# Designing a minibinder for the glycine–tRNA ligase beta subunit

The binder covers a largely helical surface on the glycine–tRNA ligase beta subunit from Gammaproteobacteria, shown here as what may be a single domain. Leucines, alanines and aromatic residues line this surface, interspersed with polar and charged side chains. The starting minibinder has 84 residues and meets the target mainly through its third and fourth helices.

Target sequence: MIFDQRIRAVQAFSELSQASMLADSNKRVANILAKSEVDVADTVDEALLSETAEQNLYANVQQAQTVVQPLLEQADYTQVLQTLASLDEPLTQFFDNVMVNSDDAALKNNRLALLKQVRALFLSVADISELQL

Starting binder: NNEERERNRRILREMARTTEALAREAEDPDDRRVLLRLADIFARGPEDPSELALAFFTALTRLNSEEEFDRLIRLARRFARRFQ

Predicted starting complex, target first:
């Protein structure tokens, strides 16, 4: 069976649009981290995830980290991008409902660490895709 | 369909030339390298739309300059419409 891999107009429009939206979300996260005045931890303290939106984003990031690696190995880039896109709703809810710049330094640092894991996931996909493309 | 495939390859060659022009205008040498690599991918002419989308995502993720990021985002949207 020969798999049809030629470019299809509808798929190209949809996937390029999705890639642009993901890049915007990633840029927002990167800008927040770049403005941080403190060294941001690489790990998230689950006990400090006090808001539902924090817990949901964390769970979705952890799931995406485990799902994305085998998809990249299979060169299933449509599912890679869709897996990253699944973070859009949790990330939007996080930004809408969670004050990242909290007066509580422990909560602020933990919220930044969560965003750092989102950024790290996006960067890991970019790093691996450069080796494959 | 051969005609559609040829049209898409012409679009990809235009994308490659446009991206090379962006690279020449970039002041940040890291951004220039990112854009030249993306142009090279377009010039290769991948037939899988997901490969193109991943290439755009990767380049946009690595650009340092806000100006070059904005220019590439607009280019991606313009070319996405060309495939409609």
């Amino acid at each position: 069976m020969i798999f049809d891999q030629r470019i299809r107009a509808v798929q190209a429009f949809s996937e390029l649009s999705q890639a642009s939206m993901l890049a915007d979300s990633n840029k927002r996260v990167a800008n927040i981290l770049a403005k941080s005045e403190v060294d941001v931890a690489d790990t998230v303290d689950e006990a400090l995830l006090s808001e539902t939106a924090e817990q949901n984003l964390y769970a979705n990031v952890q799931q995406a980290q485990t799902v994305v690696q085998p998809l990249l190995e299979q060169a299933d880039y449509t599912q890679v991008l869709q897996t990253l896109a699944s973070l859009d709703e949790p990330l939007t809810q996080f930004f809408d409902n969670v004050m990242v710049n909290s007066d509580d330094a422990a909560l602020k640092n933990n919220r930044l660490a969560l965003l750092k894991q989102v950024r790290a996931l996006f960067l890991s996909v970019a790093d691996i895709s450069e080796l494959q493309l | 369909n051969n005609e559609e495939r040829e049209r898409n390859r012409r679009i990809l060659r235009e994308m490659a030339r446009t991206t090379e022009a962006l690279a020449r205008e970039a002041e940040d040498p890291d951004d220039r390298r990112v854009l030249l690599r993306l142009a090279d991918i377009f010039a290769r002419g991948p037939e899988d739309p997901s490969e193109l989308a991943l290439a755009f995502f990767t380049a946009l993720t690595r650009l340092n300059s806000e100006e070059e990021f904005d220019r590439l985002i607009r280019l991606a949207r313009r070319f996405a419409r060309r495939f409609q």

All structures and binding effects here are computed, and only experiments could confirm them. Each variant is compared with its parent, the best design up to that point. Swaps always refer to binder residues.

## Helix 3 and its neighbours

What happens with F57Y in the middle of helix 3 and N64H in the following loop?

Result: Predicted binding is far weaker. The parent's F57 lies among the target's L22, L81, L84, F122 and V125. Tyrosine keeps most of these, reaches A23 and A126 and hydrogen-bonds to the F122 backbone, but leaves L81. Position 64 only grazes target K27 with either residue. A hydroxyl may be costly in so nonpolar a pocket, although the swaps are not tested apart.

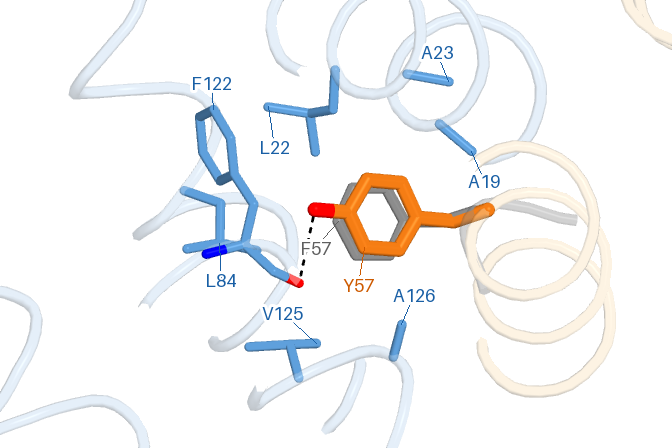
F57Y near L22, L84, F122 and V125, with the old side chain in gray, the new one in orange and target residues in blue. The close-ups each come from a single predicted structure, whose polar contacts are dashed; the text goes by what most predictions agree on, which may be fewer bonds.

How do L54Y in helix 3 and Q84F at the binder's C-terminus compare with the parent?

Result: The variant ranks about the same. Y54 stays against target Y77, trades S129 and L133 for L72, V125 and L131, and hydrogen-bonds to the V125 backbone. F84 adds target A9 and V10 to the existing F13 contact. The binder shifts on the target, so the larger rings seem to rearrange the fit without improving it.

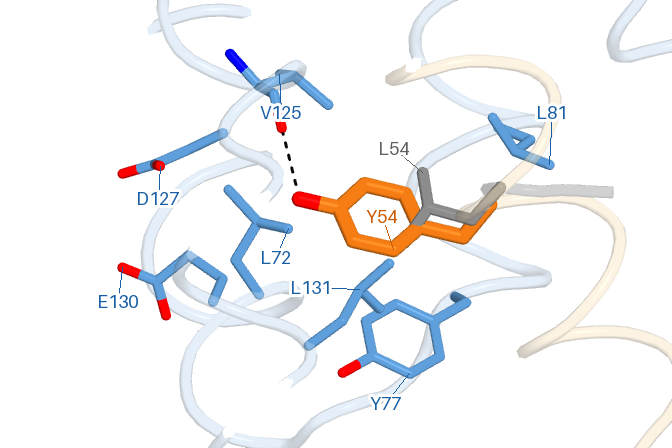
L54Y with target L72, Y77, V125 and L131.

What is the effect of E51V in helix 3 with A80L in helix 4?

Result: Predicted affinity decreases. E51 rests on target Y77 and L133, whereas the shorter valine reaches only Y77. L80 meets the same target residues as alanine, F13 and L16. Binder F57 also loses target L84 and V125, and binder D48 comes close to the like-charged target E15. Extra bulk at 80 may unsettle the fit, or valine may be too short at 51.

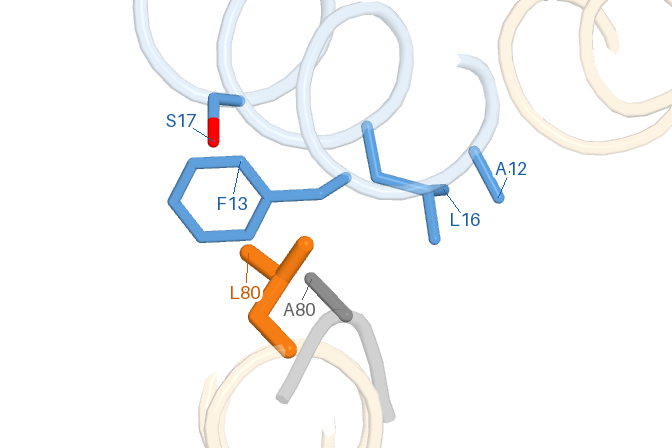
A80L beside target A12, F13 and L16.

## Around the target's C-terminus and the middle of the site

How does the design respond to I41S in helix 2 and A55R in helix 3?

Result: It ranks worse. Both original residues only brush target L133. Serine loses that touch, while arginine packs against L133. Elsewhere, binder T58 leaves target E130 and binder T61 loses its hydrogen bond to target N26. A charged group may suit this leucine poorly, and removing isoleucine could loosen the binder's own packing.

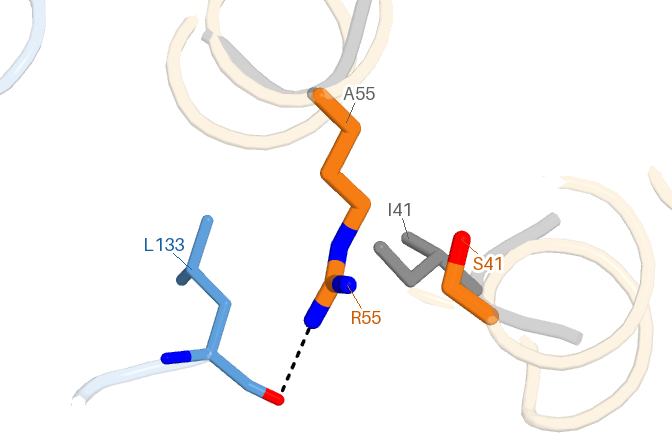
A55R and I41S with target L133.

What follows from E51T and R62L, at opposite ends of helix 3?

Result: This is a large predicted loss. R62 forms salt bridges with the target's D127 and E130, while leucine has no lasting contact there. T51 only skims the target's Y77 and L133, on which glutamate packs. Losing a positive partner for the acidic patch is a plausible cause, but the helix gives up contact at both ends.

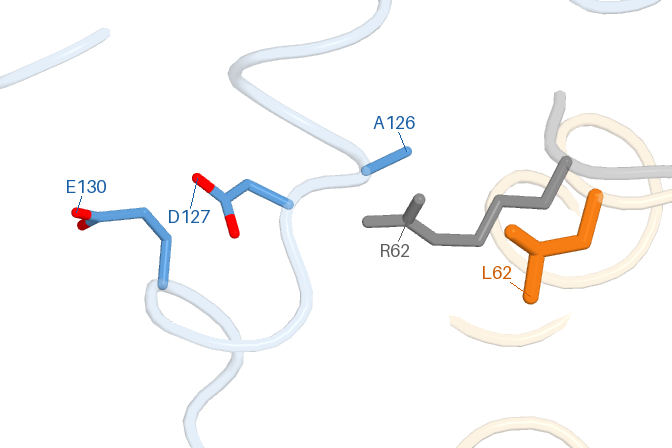
R62L with target A126, D127 and E130.

Where do T58I in helix 3 and I73M in helix 4 leave the design?

Result: Predicted binding is essentially unchanged. Isoleucine keeps threonine's contacts with target A126 and E130 and replaces the hydrogen bond to S129 with packing. M73 rests on target S20, as I73 does. The S129 bond therefore looks dispensable, at least when a nonpolar side chain fills its place.

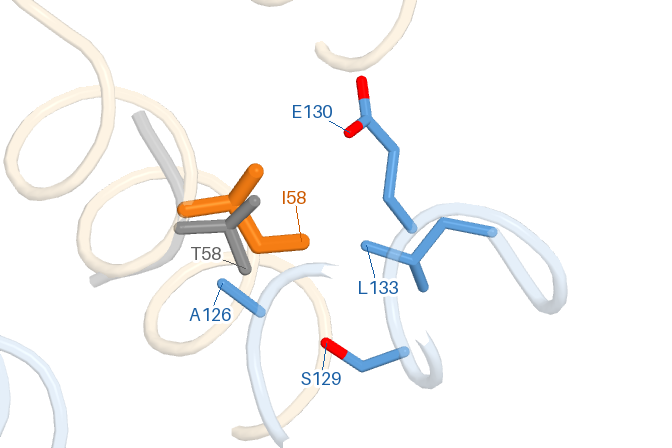
T58I with target A126, S129 and E130.

What do R44I in helix 2 and L60Y in helix 3 do together?

Result: The variant scores level with the parent. L60 covers target A23, and tyrosine extends to A19 and S20, hydrogen-bonding to the serine. I44 drops arginine's faint contact with target L133. Meanwhile, the salt bridges from binder E66 to target K27 and from binder R77 to target D24 disappear, which may offset the new packing.

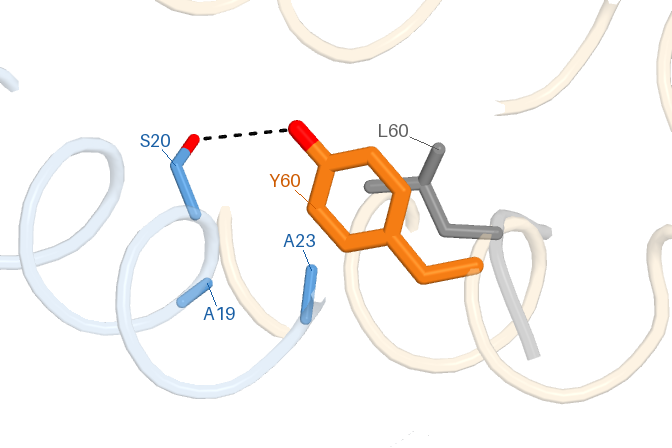
L60Y with target A19, S20 and A23.

How does the pairing of R37Q in helix 2 and E47Y in the next loop fare?

Result: It scores below the parent. R37 lightly touches target E130, whereas glutamine settles on I128. Y47 just brushes target L133, where glutamate has no steady partner. Binder L54 loses target S129 and L133 as other residues pick up L131. Removing a positive charge near the acidic patch could contribute, but these peripheral contacts give no firm explanation.

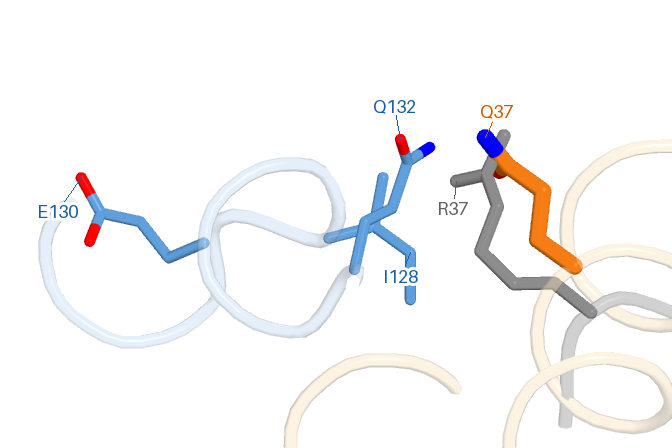
R37Q with target I128, E130 and Q132.

## Helix 4 and the target's N-terminal stretch

What comes of E66D and A76V, both in helix 4?

Result: Predicted binding is stronger. Aspartate preserves the salt bridge to target K27 with a shorter side chain. A76 hardly reaches target S20, while valine packs on L16. Added nonpolar cover and a less flexible salt bridge are both possible reasons. The gain comes even though binder T61 loses its hydrogen bond to target N26. Both swaps are carried forward into the new parent.

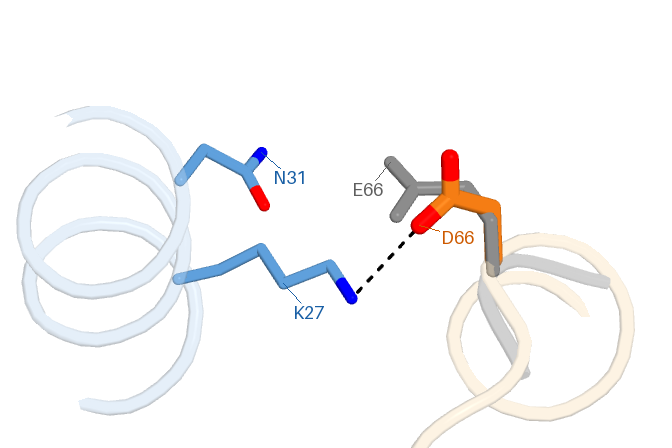
E66D with target K27 and N31.

How do D48E, just before helix 3, and F83Y in helix 4 affect the ranking?

Result: It hardly moves. The longer glutamate turns a glancing contact with target R8 into a salt bridge. Y83 adds target A9 and F13 to phenylalanine's A12 and L16. These additions bring no predicted benefit, perhaps because contacts at an exposed edge compete with water.

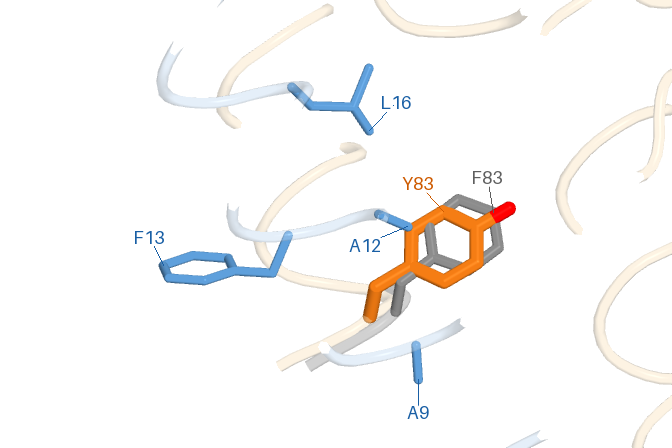
F83Y with target A9, A12, F13 and L16.

What happens when P49Y and A80Y place tyrosines in helices 3 and 4?

Result: The variant ranks worse. P49 fits against the target's R8, Q11 and A12, but tyrosine retains only A12. Y80 finds no partners beyond alanine's target F13 and L16. Binder V76 also leaves target L16, and binder R77 loses its salt bridge to target D24. As with A80L, crowding at 80 is plausible, though losing the proline may matter too.

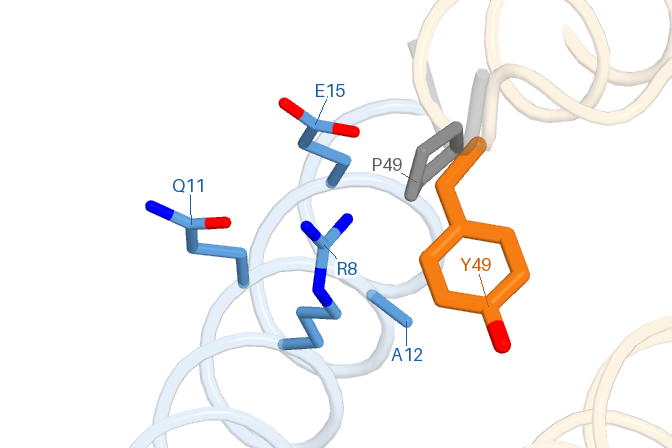
P49Y with target R8, Q11 and A12.

What is the effect of L63F, in the loop after helix 3, with F83M in helix 4?

Result: Predicted affinity falls. Neither residue at 63 makes steady contact with the target. Methionine at 83 keeps target A12 but loses L16, although binder F79 now touches that leucine. An aromatic ring may fill this spot better, consistent with the tolerated F83Y. An effect of L63F on the binder's fold is also possible.

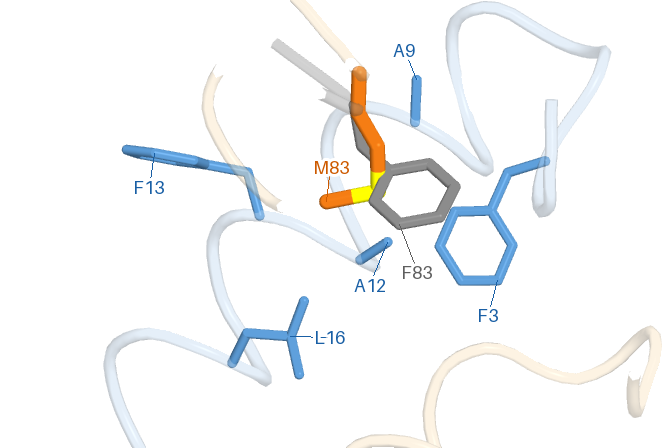
F83M with target A9, A12, F13 and L16.

## The start of helix 3 and the face of helix 4

How does the design fare with E47T in the loop and S50A near the start of helix 3?

Result: There is no clear predicted change. Position 47 grazes target R8 either way. Alanine keeps serine's packing on target Y77 and T78, though the backbone hydrogen bond to E15 drops out. The serine hydroxyl appears unnecessary in this setting.

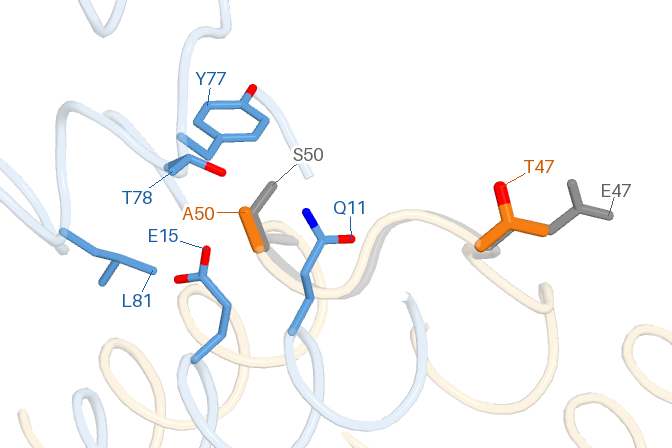
S50A and E47T with target Q11, E15, Y77 and T78.

What do L54V in helix 3 and F79M in helix 4 change?

Result: The variant ranks alongside the parent. Valine retains leucine's contacts with target Y77, S129 and L133, and M79 gives up only a marginal touch on target L16. Taken with L54Y, this suggests that position 54 accepts hydrophobic side chains of quite different sizes.

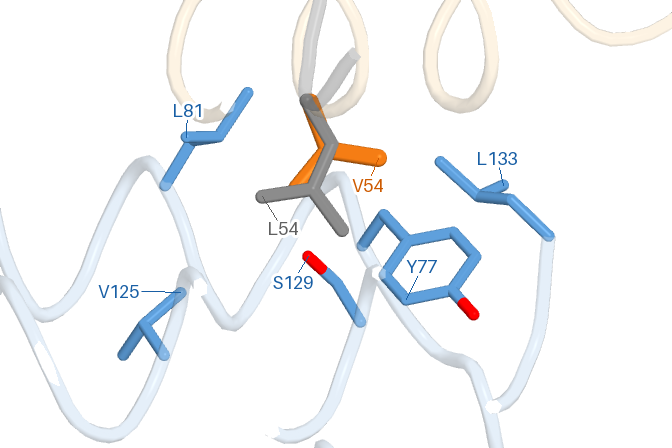
L54V with target Y77, S129 and L133.

What follows from S50N in helix 3 with F79Y in helix 4?

Result: The variant scores far below the parent. Asparagine keeps target Y77 and T78 and hydrogen-bonds to T78, but the backbone bond to E15 gives way to simple packing. Y79 loses the light contact with target L16. Since S50A also drops the E15 bond without penalty, the amide's size and polarity are likelier suspects, though F79Y may share the cost.

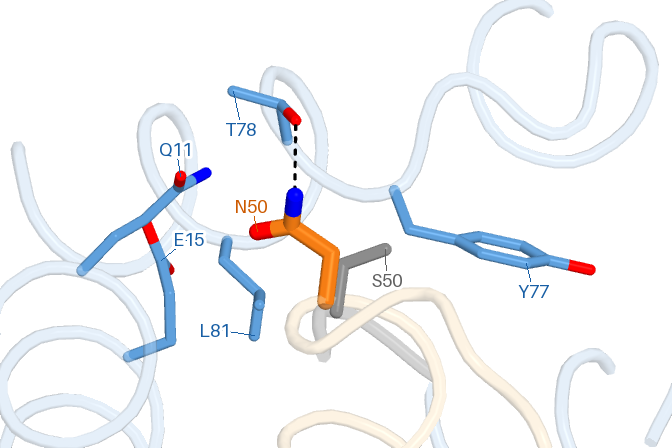
S50N with target E15, Y77 and T78.

How do L52P in helix 3 and F69Y in helix 4 compare with the parent?

Result: Predicted binding is much weaker. Y69 keeps phenylalanine's packing on target A23 and K27 and adds hydrogen bonds to the A23 backbone and to D24. Position 52 only brushes target L16 in both designs. However, the binder shifts, and its R44, E51 and L54 all lose target L133. Proline lacks a backbone NH and may distort helix 3, so the tyrosine cannot be judged alone.

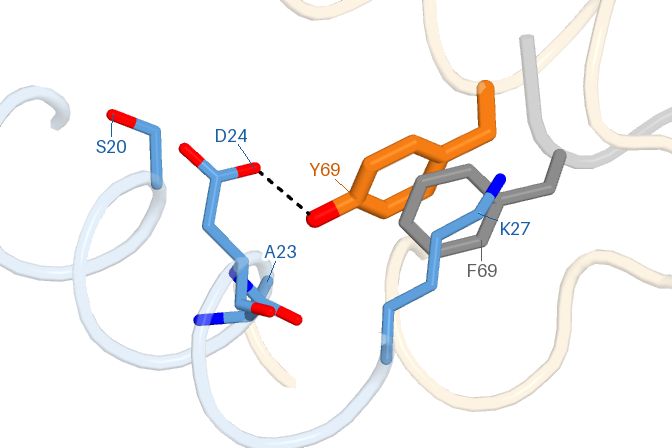
F69Y with target A23, D24 and K27.

What comes of E51I and A55L, one turn apart on helix 3?

Result: Predicted affinity increases. Isoleucine keeps glutamate's contacts with target Y77 and L133 without the charge, and L55 packs on L133, which alanine scarcely reaches. Binder A53 and L54 also gain target L81. The pair plausibly forms a continuous nonpolar patch, where variants with the shorter V51 or T51, or the charged R55, rank worse. Neither swap is isolated, and both pass into the new parent.

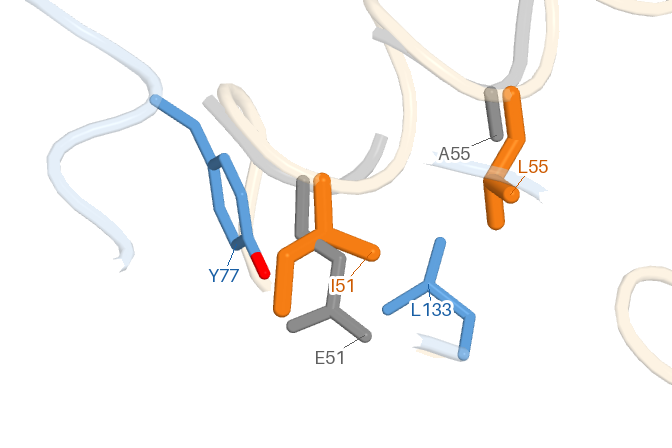
E51I and A55L with target Y77 and L133.

What happens with S50A in helix 3 and V76G in helix 4?

Result: The variant ranks far worse. Alanine keeps serine's packing on target Y77 and the backbone bond to E15. In this parent V76 has no steady target contact, and glycine has none either, so the contacts do not explain the drop. S50A is tolerated in an earlier parent, which points toward glycine destabilizing helix 4 or its packing within the binder.

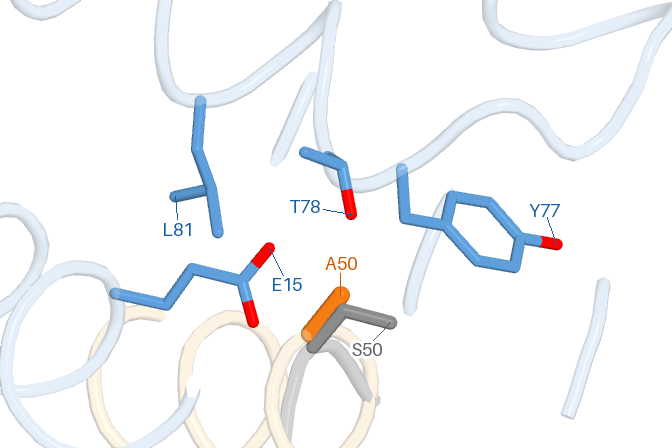
S50A with target E15, Y77, T78 and L81.

## The complete interface

The best design carries E51I, A55L, E66D and A76V. It ranks far better than the start, and its interface is predicted with confidence.

Final binder: NNEERERNRRILREMARTTEALAREAEDPDDRRVLLRLADIFARGPEDPSILALLFFTALTRLNSDEEFDRLIRLVRRFARRFQ

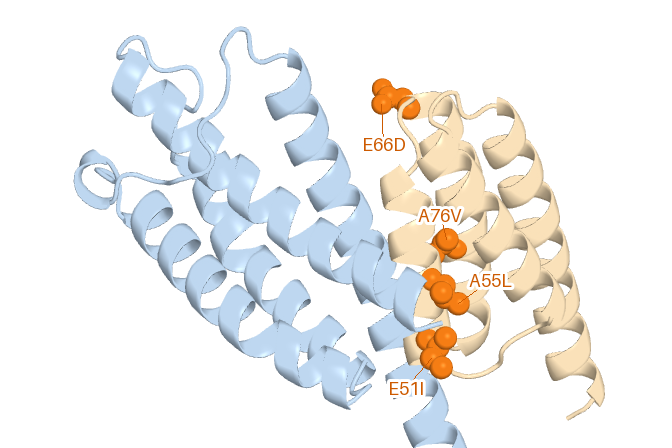
The whole final complex, with the target in pale blue, the binder in pale orange and side chains that differ from the start as orange spheres.

## What this target wants from a binder

The predictions favor a nonpolar face on helix 3. Binder F57 sits at its centre against target L22, A23, F122 and A126, while I51, L54 and L55 together cover target Y77, L81 and L133. Position 50 suits a small residue, and 54, 58 and 60 allow some variation.

On helix 4, the favored arrangement has F69 against target A23 and K27, valine at 76, a small A80 over target L16, and an aromatic ring at 83. Complementary charges border this packing: binder R33, R37 and R62 face target E130 and D127, binder D66 meets target K27, and binder R77 meets target D24.

The predictions argue against proline or glycine within the binding helices, bulk at 80, larger polar groups at 50 or 57, and removing the positive charge at 62. Each warning is an inference from paired swaps. New hydrogen bonds alone are a poor guide here, and the predicted gains come with modest additions of nonpolar packing that preserve the surrounding salt bridges.